# Side-chain requirements of a minibinder against a RES domain-containing protein

The target, a RES domain-containing protein from *Chryseolinea serpens*, had the sequence: MHCYRIMQERYATAPYSFSGTAKRWNPRGSNMFYAASSAALAQLEYLCIRGHVVGTQAWRMVIYEIRDETSIGEINPARLPGDWNALPHRLITQEIGKQWLASSDSPFLKVPSARLHLQFFPAEFNLLINPDFPELRNLLTVSDTVPFSFLLNA

The starting design, an 85-residue minibinder, had the sequence: SEADEEILGLYEQLKKMSKEEVERVIYYREWDVADVLNVHEFAYNYTGDKKILDEIEKLLEDFPEDLSPEAKEFIEEFVRERKRQ

Folding the sequences together gives this model.
Amino acid sequence: MHCYRIMQERYATAPYSFSGTAKRWNPRGSNMFYAASSAALAQLEYLCIRGHVVGTQAWRMVIYEIRDETSIGEINPARLPGDWNALPHRLITQEIGKQWLASSDSPFLKVPSARLHLQFFPAEFNLLINPDFPELRNLLTVSDTVPFSFLLNA
Amino acid sequence: SEADEEILGLYEQLKKMSKEEVERVIYYREWDVADVLNVHEFAYNYTGDKKILDEIEKLLEDFPEDLSPEAKEFIEEFVRERKRQ
Repeated sequence: MHCYRIMQERYATAPYSFSGTAKRWNPRGSNMFYAASSAALAQLEYLCIRGHVVGTQAWRMVIYEIRDETSIGEINPARLPGDWNALPHRLITQEIGKQWLASSDSPFLKVPSARLHLQFFPAEFNLLINPDFPELRNLLTVSDTVPFSFLLNA
Repeated sequence: SEADEEILGLYEQLKKMSKEEVERVIYYREWDVADVLNVHEFAYNYTGDKKILDEIEKLLEDFPEDLSPEAKEFIEEFVRERKRQ
């Protein structure tokens, strides 16, 4: 299957790179990055977070292929509190991501998007990716990297 | 444009902030440090004000572990090149 990540053009030459910033599913200092189940969801995530700030940079859509789909984990949405998608991020969702990362059982975890109702999970998802998983580059390959622009005020 | 004005207004807010205030912006907006740096770079490209290059250097000093090695190297070179001009 494919997954999708928007990256700044100048950083897209490092498609497995990550930041140490805390996010919904990770505390600060975690080694993970996020991709979306579709190019449309990747755009929605980016625009909801950044709005007009997307105009500061040139972007690329990185398209990954997951070689073995049996390696893909999935959270149980019943474990989520009703406010799992709140801001600031809940410690519960960050702890789920941290515990998953420490388990080393799989390089991939499907999680719901805060941009969509939970009823669309797991048909639509974000993917947590462990870049330090052994042999990751055999499991997650880059199939394409395409120039990308946000079509704002069309 | 309205988009440009919004980004410049955000820069004016960010430049006044302490490290701790910037950390809160990153957290509440779901940003990376790179997003703060991108706003500063935009303001530099728009105004030509070399004082913004010093502000970018301070952000790199304040958040040394919050950027990929590739991003940090690129931004350091960006600053070095512009300071020589």

The site on the target included a helical stretch from Ile49 to Thr56, flanked by Gln57, and a patch around Gln8, Arg10 and Tyr11. Loops contributed Ala14, Ser17 to Lys23, Arg28 and Leu87 to His89. All structures and binding outcomes described here were computed rather than measured. Each mutant was built from, and compared with, the best design up to that point, termed the parent sequence.

## 1. Ile75Val

Ile75Val left predicted binding essentially unchanged, and the parent sequence was kept. In binder helix 5, both side chains only grazed the target's Arg10 and Tyr11, so shortening the residue sacrificed little.

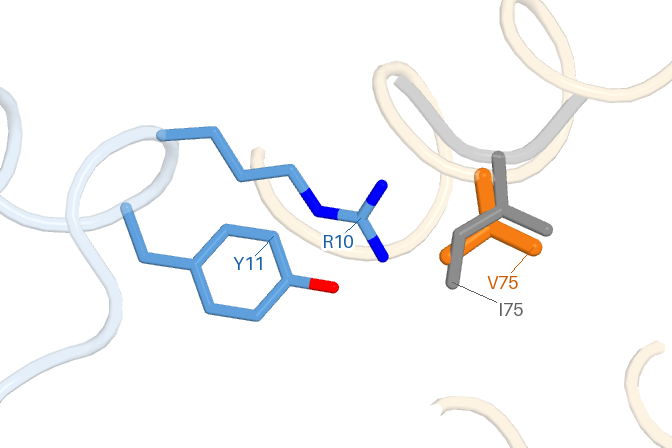
Ile75Val beside target Arg10 and Tyr11, with the old side chain in gray, the new one in orange and target residues in blue. Each close-up shows one of several predicted models, with close polar atoms joined by dashes; the text goes by what most predictions agree on, which may be fewer bonds.

## 2. Ile7Val/Asp32Glu

Ile7Val/Asp32Glu was about as likely to bind as the parent sequence, by the model, and was not adopted. Valine preserved the packing of binder helix 1 against target His52 and Thr56. In a binder loop, the longer Glu32 kept the salt bridge to target Lys23 and the hydrogen bond to Ser19, but packed against Thr21 instead of hydrogen-bonding to it.

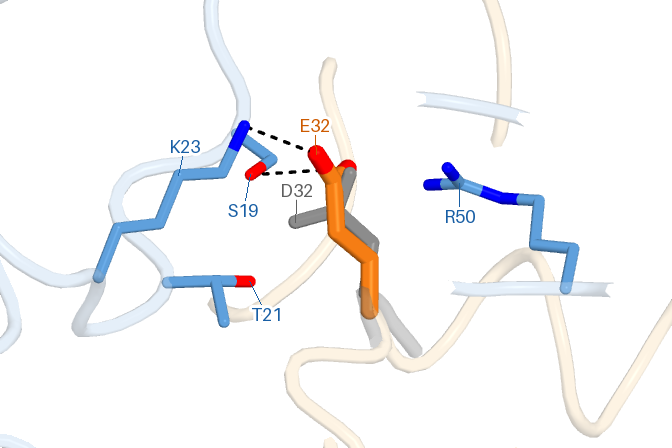
Asp32Glu with target Ser19, Thr21, Lys23 and Arg50.

## 3. Asn38Asp

Asn38Asp was predicted to impair binding and was discarded. This helix 3 residue kept its hydrogen bonds to target Gln8 and Gln57 and added a salt bridge to Arg10, while binder Ile7 lost its packing on target His52. The added charge may have been unfavorable so near the binder's Glu41, which already paired with that arginine.

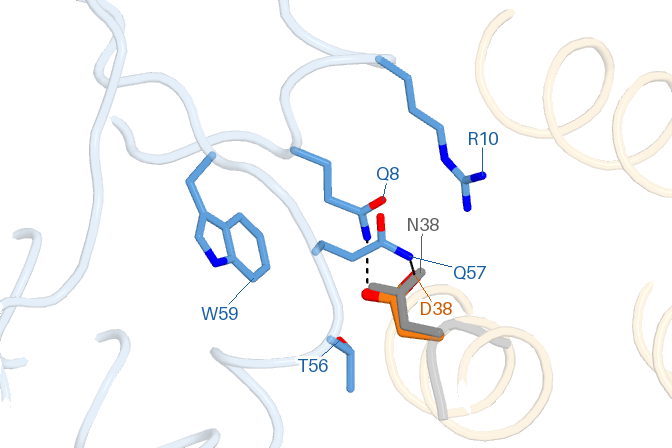
Asn38Asp with target Gln8, Arg10 and Gln57.

## 4. Ile7Thr/Asp66Ser

Ile7Thr/Asp66Ser was a poorer predicted binder and was set aside. The smaller, more polar Thr7 scarcely reached target His52 and Thr56, and Ser66, in a loop, could not replace the salt bridge to target Arg28. Binder Glu6 also lost its hydrogen bond to target His52, and binder Glu70 its packing on target Ala14. Either mutation could have been responsible.

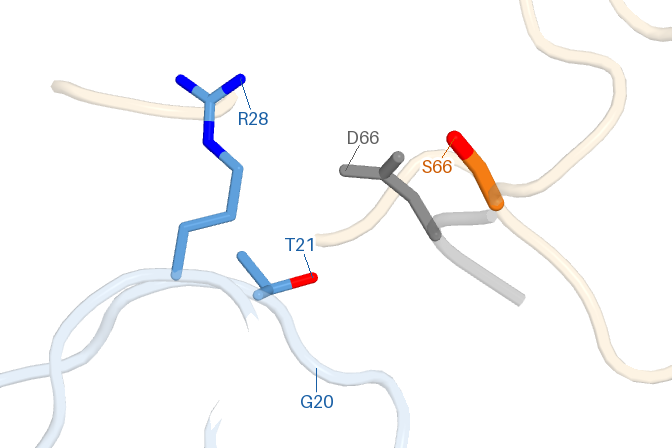
Asp66Ser with target Gly20, Thr21 and Arg28.

## 5. Ile75Tyr

With Ile75Tyr, the modelled interface improved greatly, and this mutant became the parent sequence. The tyrosine made only glancing contact with target Arg10, Tyr11 and now Gln57. Elsewhere, binder Glu70 gained a hydrogen bond to target Ser17, while binder Ala3 lost its packing on target His52. These small changes did not explain so large a gain, although helix 5 may have settled differently.

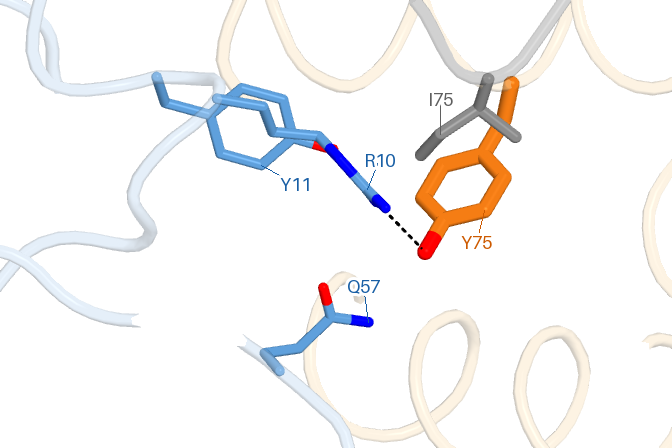
Ile75Tyr with target Arg10, Tyr11 and Gln57.

## 6. Ile7Val

Ile7Val alone made no appreciable difference to predicted binding and was not retained. Valine packed on target His52 and Thr56, whereas the isoleucine in this parent sequence packed only on Thr56. Either branched hydrophobic residue apparently sufficed.

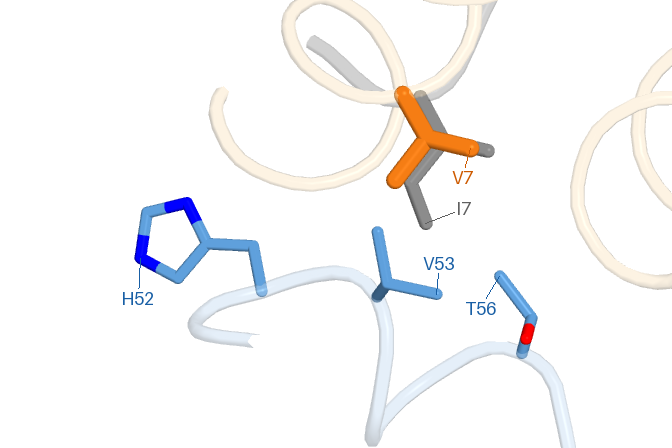
Ile7Val with target His52, Val53 and Thr56.

## 7. Asp35Tyr/Asn38Ser

Asp35Tyr/Asn38Ser was predicted to destabilize the complex, so the parent sequence stood. In helix 3, Tyr35 packed on target Arg50 and Val53 but gave up the salt bridge to Arg50, which binder Asp32 took over. The short Ser38 lost the hydrogen bonds to target Gln8 and Gln57. Binder Trp31 and Val39 also lost their packing on target Val53, perhaps displaced by the ring, though neither mutation was tested alone.

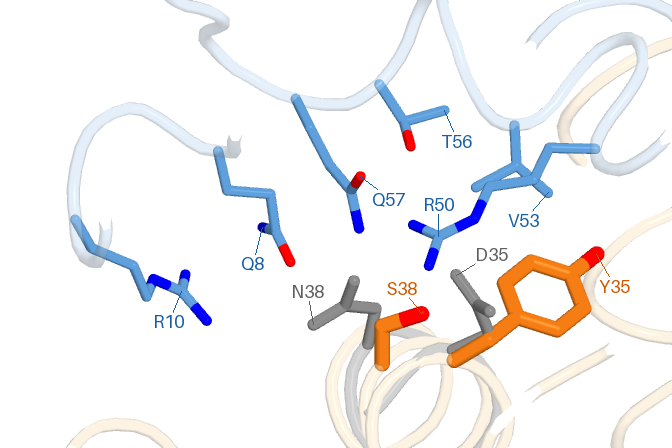
Asp35Tyr/Asn38Ser with target Gln8, Arg50, Val53 and Gln57.

## 8. Val39Leu

Val39Leu was neither a better nor a poorer predicted binder, and valine was kept. Both residues packed from helix 3 onto target Val53, suggesting that this hydrophobic contact tolerated an extra carbon.

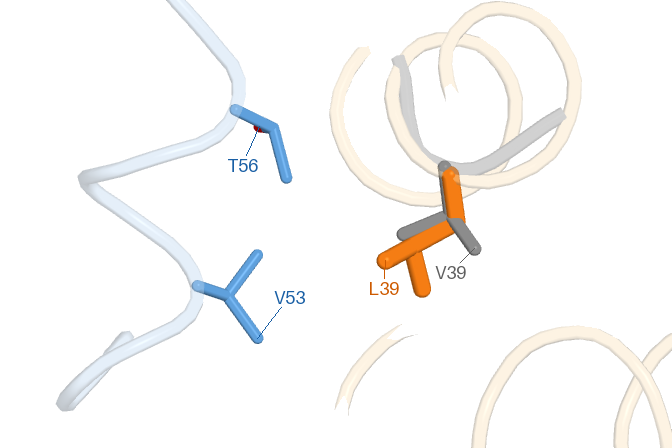
Val39Leu with target Val53 and Thr56.

## 9. Glu41Asp/Ala71Trp

The modelled interface deteriorated with Glu41Asp/Ala71Trp, which was dropped. The shorter Asp41 in helix 3 still hydrogen-bonded to target Gln57 but lost the salt bridge to Arg10. In helix 5, Trp71 extended the packing from target Tyr11 to Phe18 and Ser19 and hydrogen-bonded to Ser17. However, binder Glu70 lost its contacts with target Ala14 and Ser17, and binder Val39 left target Val53. The new contacts, including several backbone hydrogen bonds nearby, apparently did not compensate.

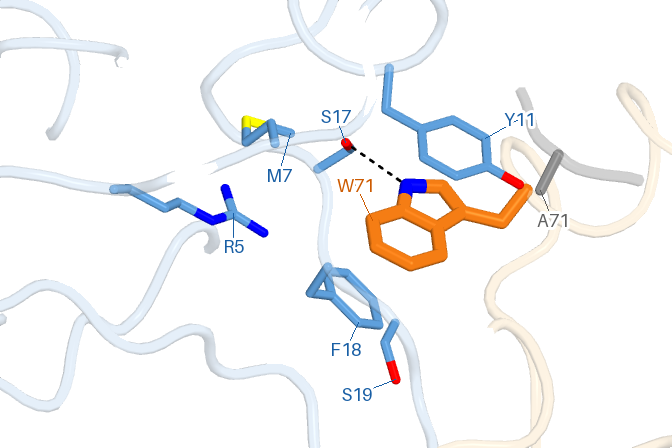
Ala71Trp with target Tyr11, Ser17, Phe18 and Ser19.

## 10. Glu30Leu/Trp31Val

Glu30Leu/Trp31Val was less likely to bind, by the model, and was rejected. In the loop after binder helix 2, Glu30 had formed salt bridges to target Arg24 and Arg115 and contacted Ile49, Leu87 and His89; leucine merely brushed Ile49. Trp31 had packed on target Val53 and hydrogen-bonded to the Ile49 backbone, whereas valine, lacking both the reach and the ring NH, made no lasting contact. The two losses could not be separated here.

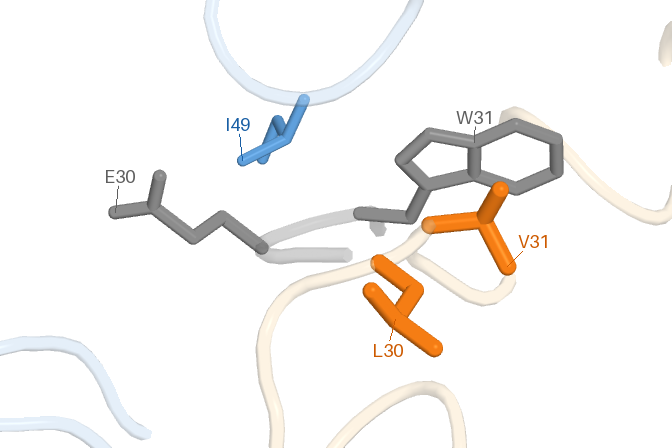
Glu30Leu/Trp31Val near target Ile49, with the old binder superimposed on the new pose.

## 11. Tyr27Arg/Tyr75Gln

Tyr27Arg/Tyr75Gln had little net effect on predicted binding and was not carried forward. Arg27, in helix 2, largely gave up the tyrosine's packing on target Pro88 and lost its hydrogen bond to the His89 backbone. Gln75 remained at the margin of target Arg10 and Tyr11. Unless the mutations offset each other, neither position strictly required an aromatic ring.

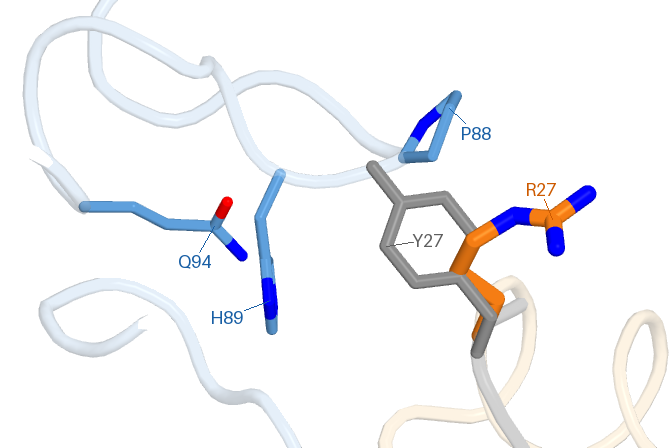
Tyr27Arg with target Pro88, His89 and Gln94.

## 12. Arg29Phe

Arg29Phe was predicted to impair binding and was discarded. Both side chains in helix 2 made only slight contact with target Ile49, but binder Tyr27 lost its contacts with target Pro88 and His89. The effect was probably indirect, perhaps a shift of the helix.

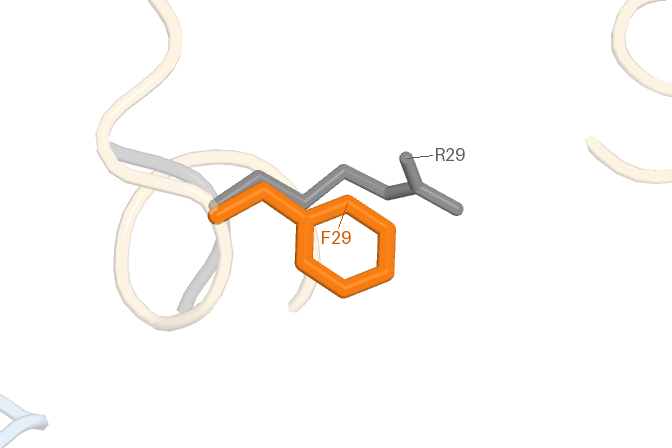
Arg29Phe, with no target residue near enough to be drawn.

## 13. Glu41Gln/Glu70Asn

Glu41Gln/Glu70Asn was far less likely to bind, by the model, and was rejected. Glu41 had engaged target Arg10 and Gln57, while Glu70 had packed on target Tyr11 and Ala14 and hydrogen-bonded to Ser17. The mutant could not be placed reliably on the target, so its contacts were unknown. Removing two negative charges near Arg10 and Tyr11 was a plausible cause, but their individual shares remained unresolved.

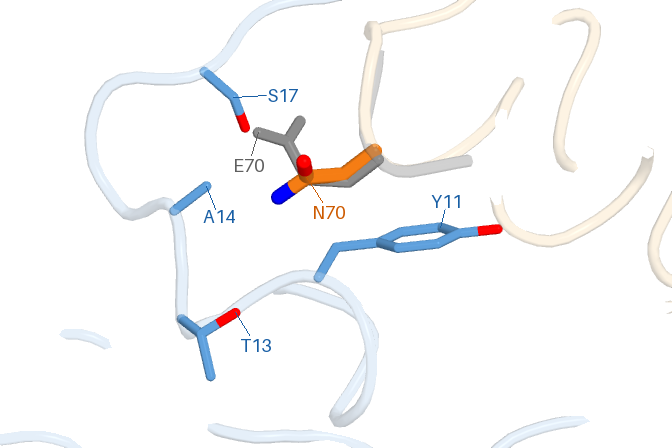
Glu70Asn with target Tyr11, Ala14 and Ser17.

## 14. Tyr27Gln/Glu30Gly

Tyr27Gln/Glu30Gly was predicted to stabilize the complex and became the parent sequence. Both new residues only skimmed the target around Leu87, and the salt bridges to Arg24 and Arg115 disappeared. Meanwhile, binder Ala3 regained its packing on target His52, and the backbone of binder Val33 hydrogen-bonded to target Thr21. A more flexible loop may have seated the binder better, although neither mutation could be credited alone. The result also pointed to Trp31 as the costlier loss in mutant 10.

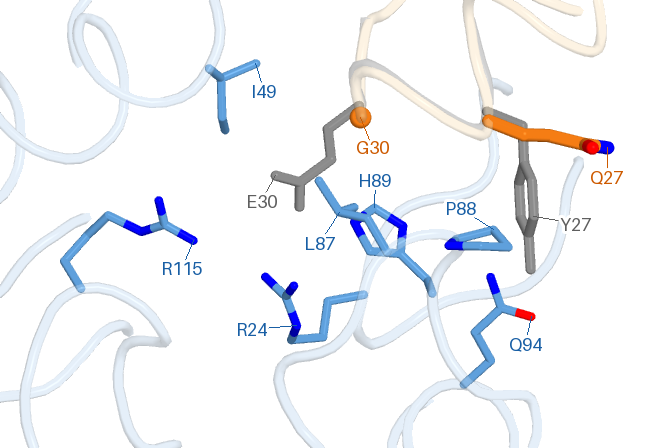
Tyr27Gln/Glu30Gly with target Arg24, Ile49, Leu87, Pro88, His89 and Arg115.

## 15. Leu37Phe

Leu37Phe was a better predicted binder and was adopted as the parent sequence. Neither side chain in helix 3 made sustained contact with the target, yet binder Asp66 gained backbone-to-backbone hydrogen bonds with target Gly20 and Thr21. The larger ring may have adjusted the binder's internal packing and thereby positioned that loop.

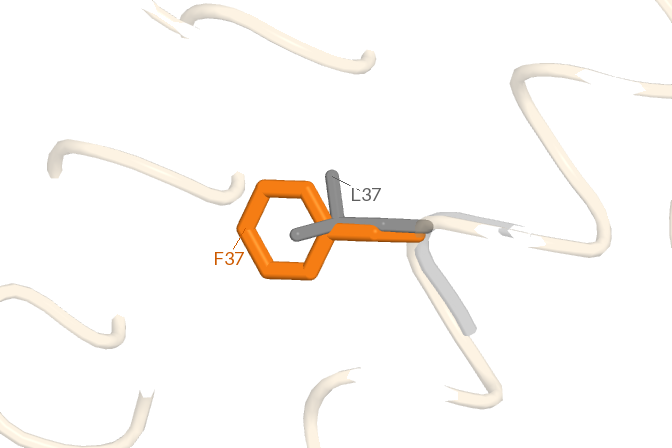
Leu37Phe, with no target residue within drawing range.

## 16. Ile26Thr

With Ile26Thr, the modelled interface deteriorated, and isoleucine was retained. This helix 2 residue lost its faint contact with target Thr21. Binder Asp32 exchanged its hydrogen bonds to target Ser19 and Thr21 for a salt bridge to Arg50, and binder Asp66 lost its backbone bond to target Gly20. The hydrophobic isoleucine had probably supported these loop contacts.

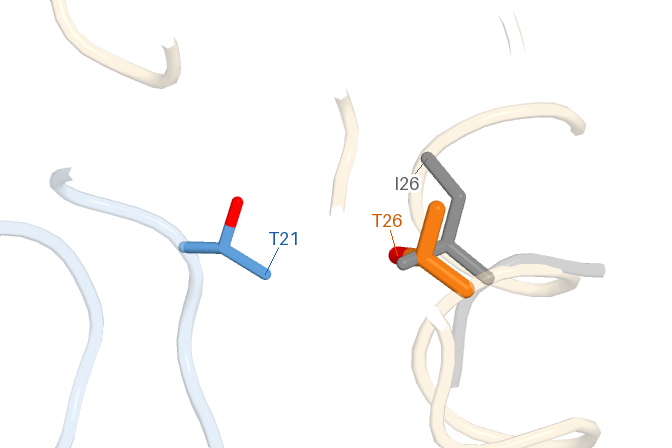
Ile26Thr with target Thr21.

## 17. Gln13Lys/Tyr28Ala

Gln13Lys/Tyr28Ala left predicted binding about the same and was not adopted. Position 13, in helix 1, had no persistent target contact as either residue. In helix 2, Ala28 gave up the ring's packing on target Pro88 and only grazed Leu87, suggesting that this contact contributed little.

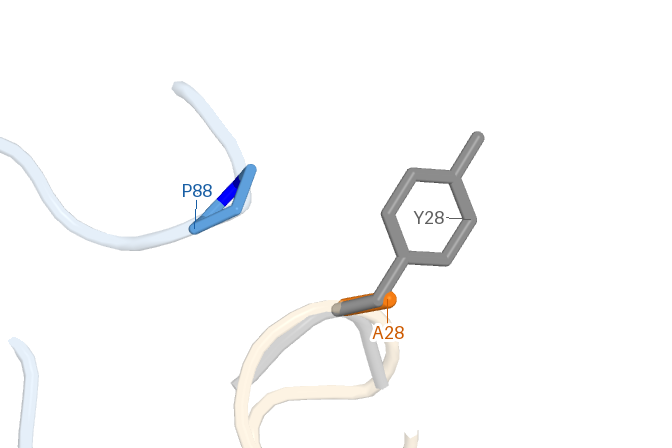
Tyr28Ala with target Pro88.

## What the predictions favored

The best design was mutant 15, which carried Tyr27Gln/Glu30Gly/Leu37Phe/Ile75Tyr. It was a far better predicted binder than the starting design, had a confidently modelled interface, and had the sequence: SEADEEILGLYEQLKKMSKEEVERVIQYRGWDVADVFNVHEFAYNYTGDKKILDEIEKLLEDFPEDLSPEAKEFYEEFVRERKRQ

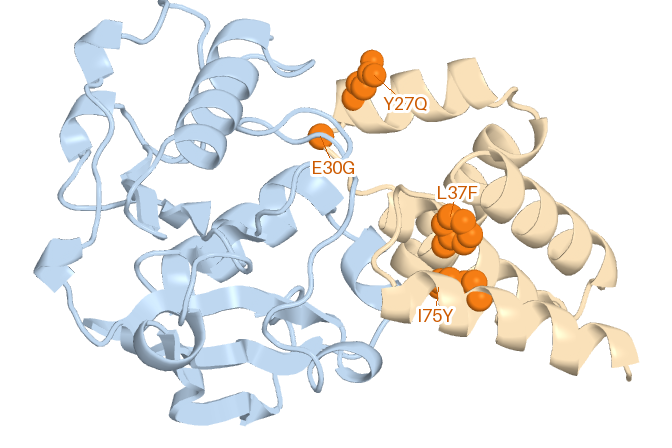
The final complex, with the target in pale blue, the binder in pale orange and side chains that differ from the start as orange spheres.

The predictions favored hydrophobic cover for the target's His52, Val53 and Thr56, supplied by isoleucine or valine at binder position 7, valine or leucine at 39, and Trp31 and Phe42. Binder Ala71 and Phe74 similarly covered target Tyr11. Around these patches, acidic binder residues met the target's basic ones: Asp32 or Glu32 with Lys23, Asp35 with Arg50, Glu41 with Arg10, and Asp66 with Arg28. Binder Glu70 engaged target Ser17, and a neutral amide at position 38 suited target Gln8 and Gln57. Much of this evidence came from paired mutations, and binder Phe42 and Phe74 were never varied.

The predictions also favored residues with little or no direct contact, namely binder Ile26, Arg29, Phe37 and Tyr75, probably because they positioned other parts of the interface. Close contact with the target's Leu87 to His89 loop, Arg24 and Arg115 appeared dispensable. The changes to avoid, by the model, were an acid at position 38, threonine at 26, phenylalanine at 29 and, above all, the joint neutralization of Glu41 and Glu70.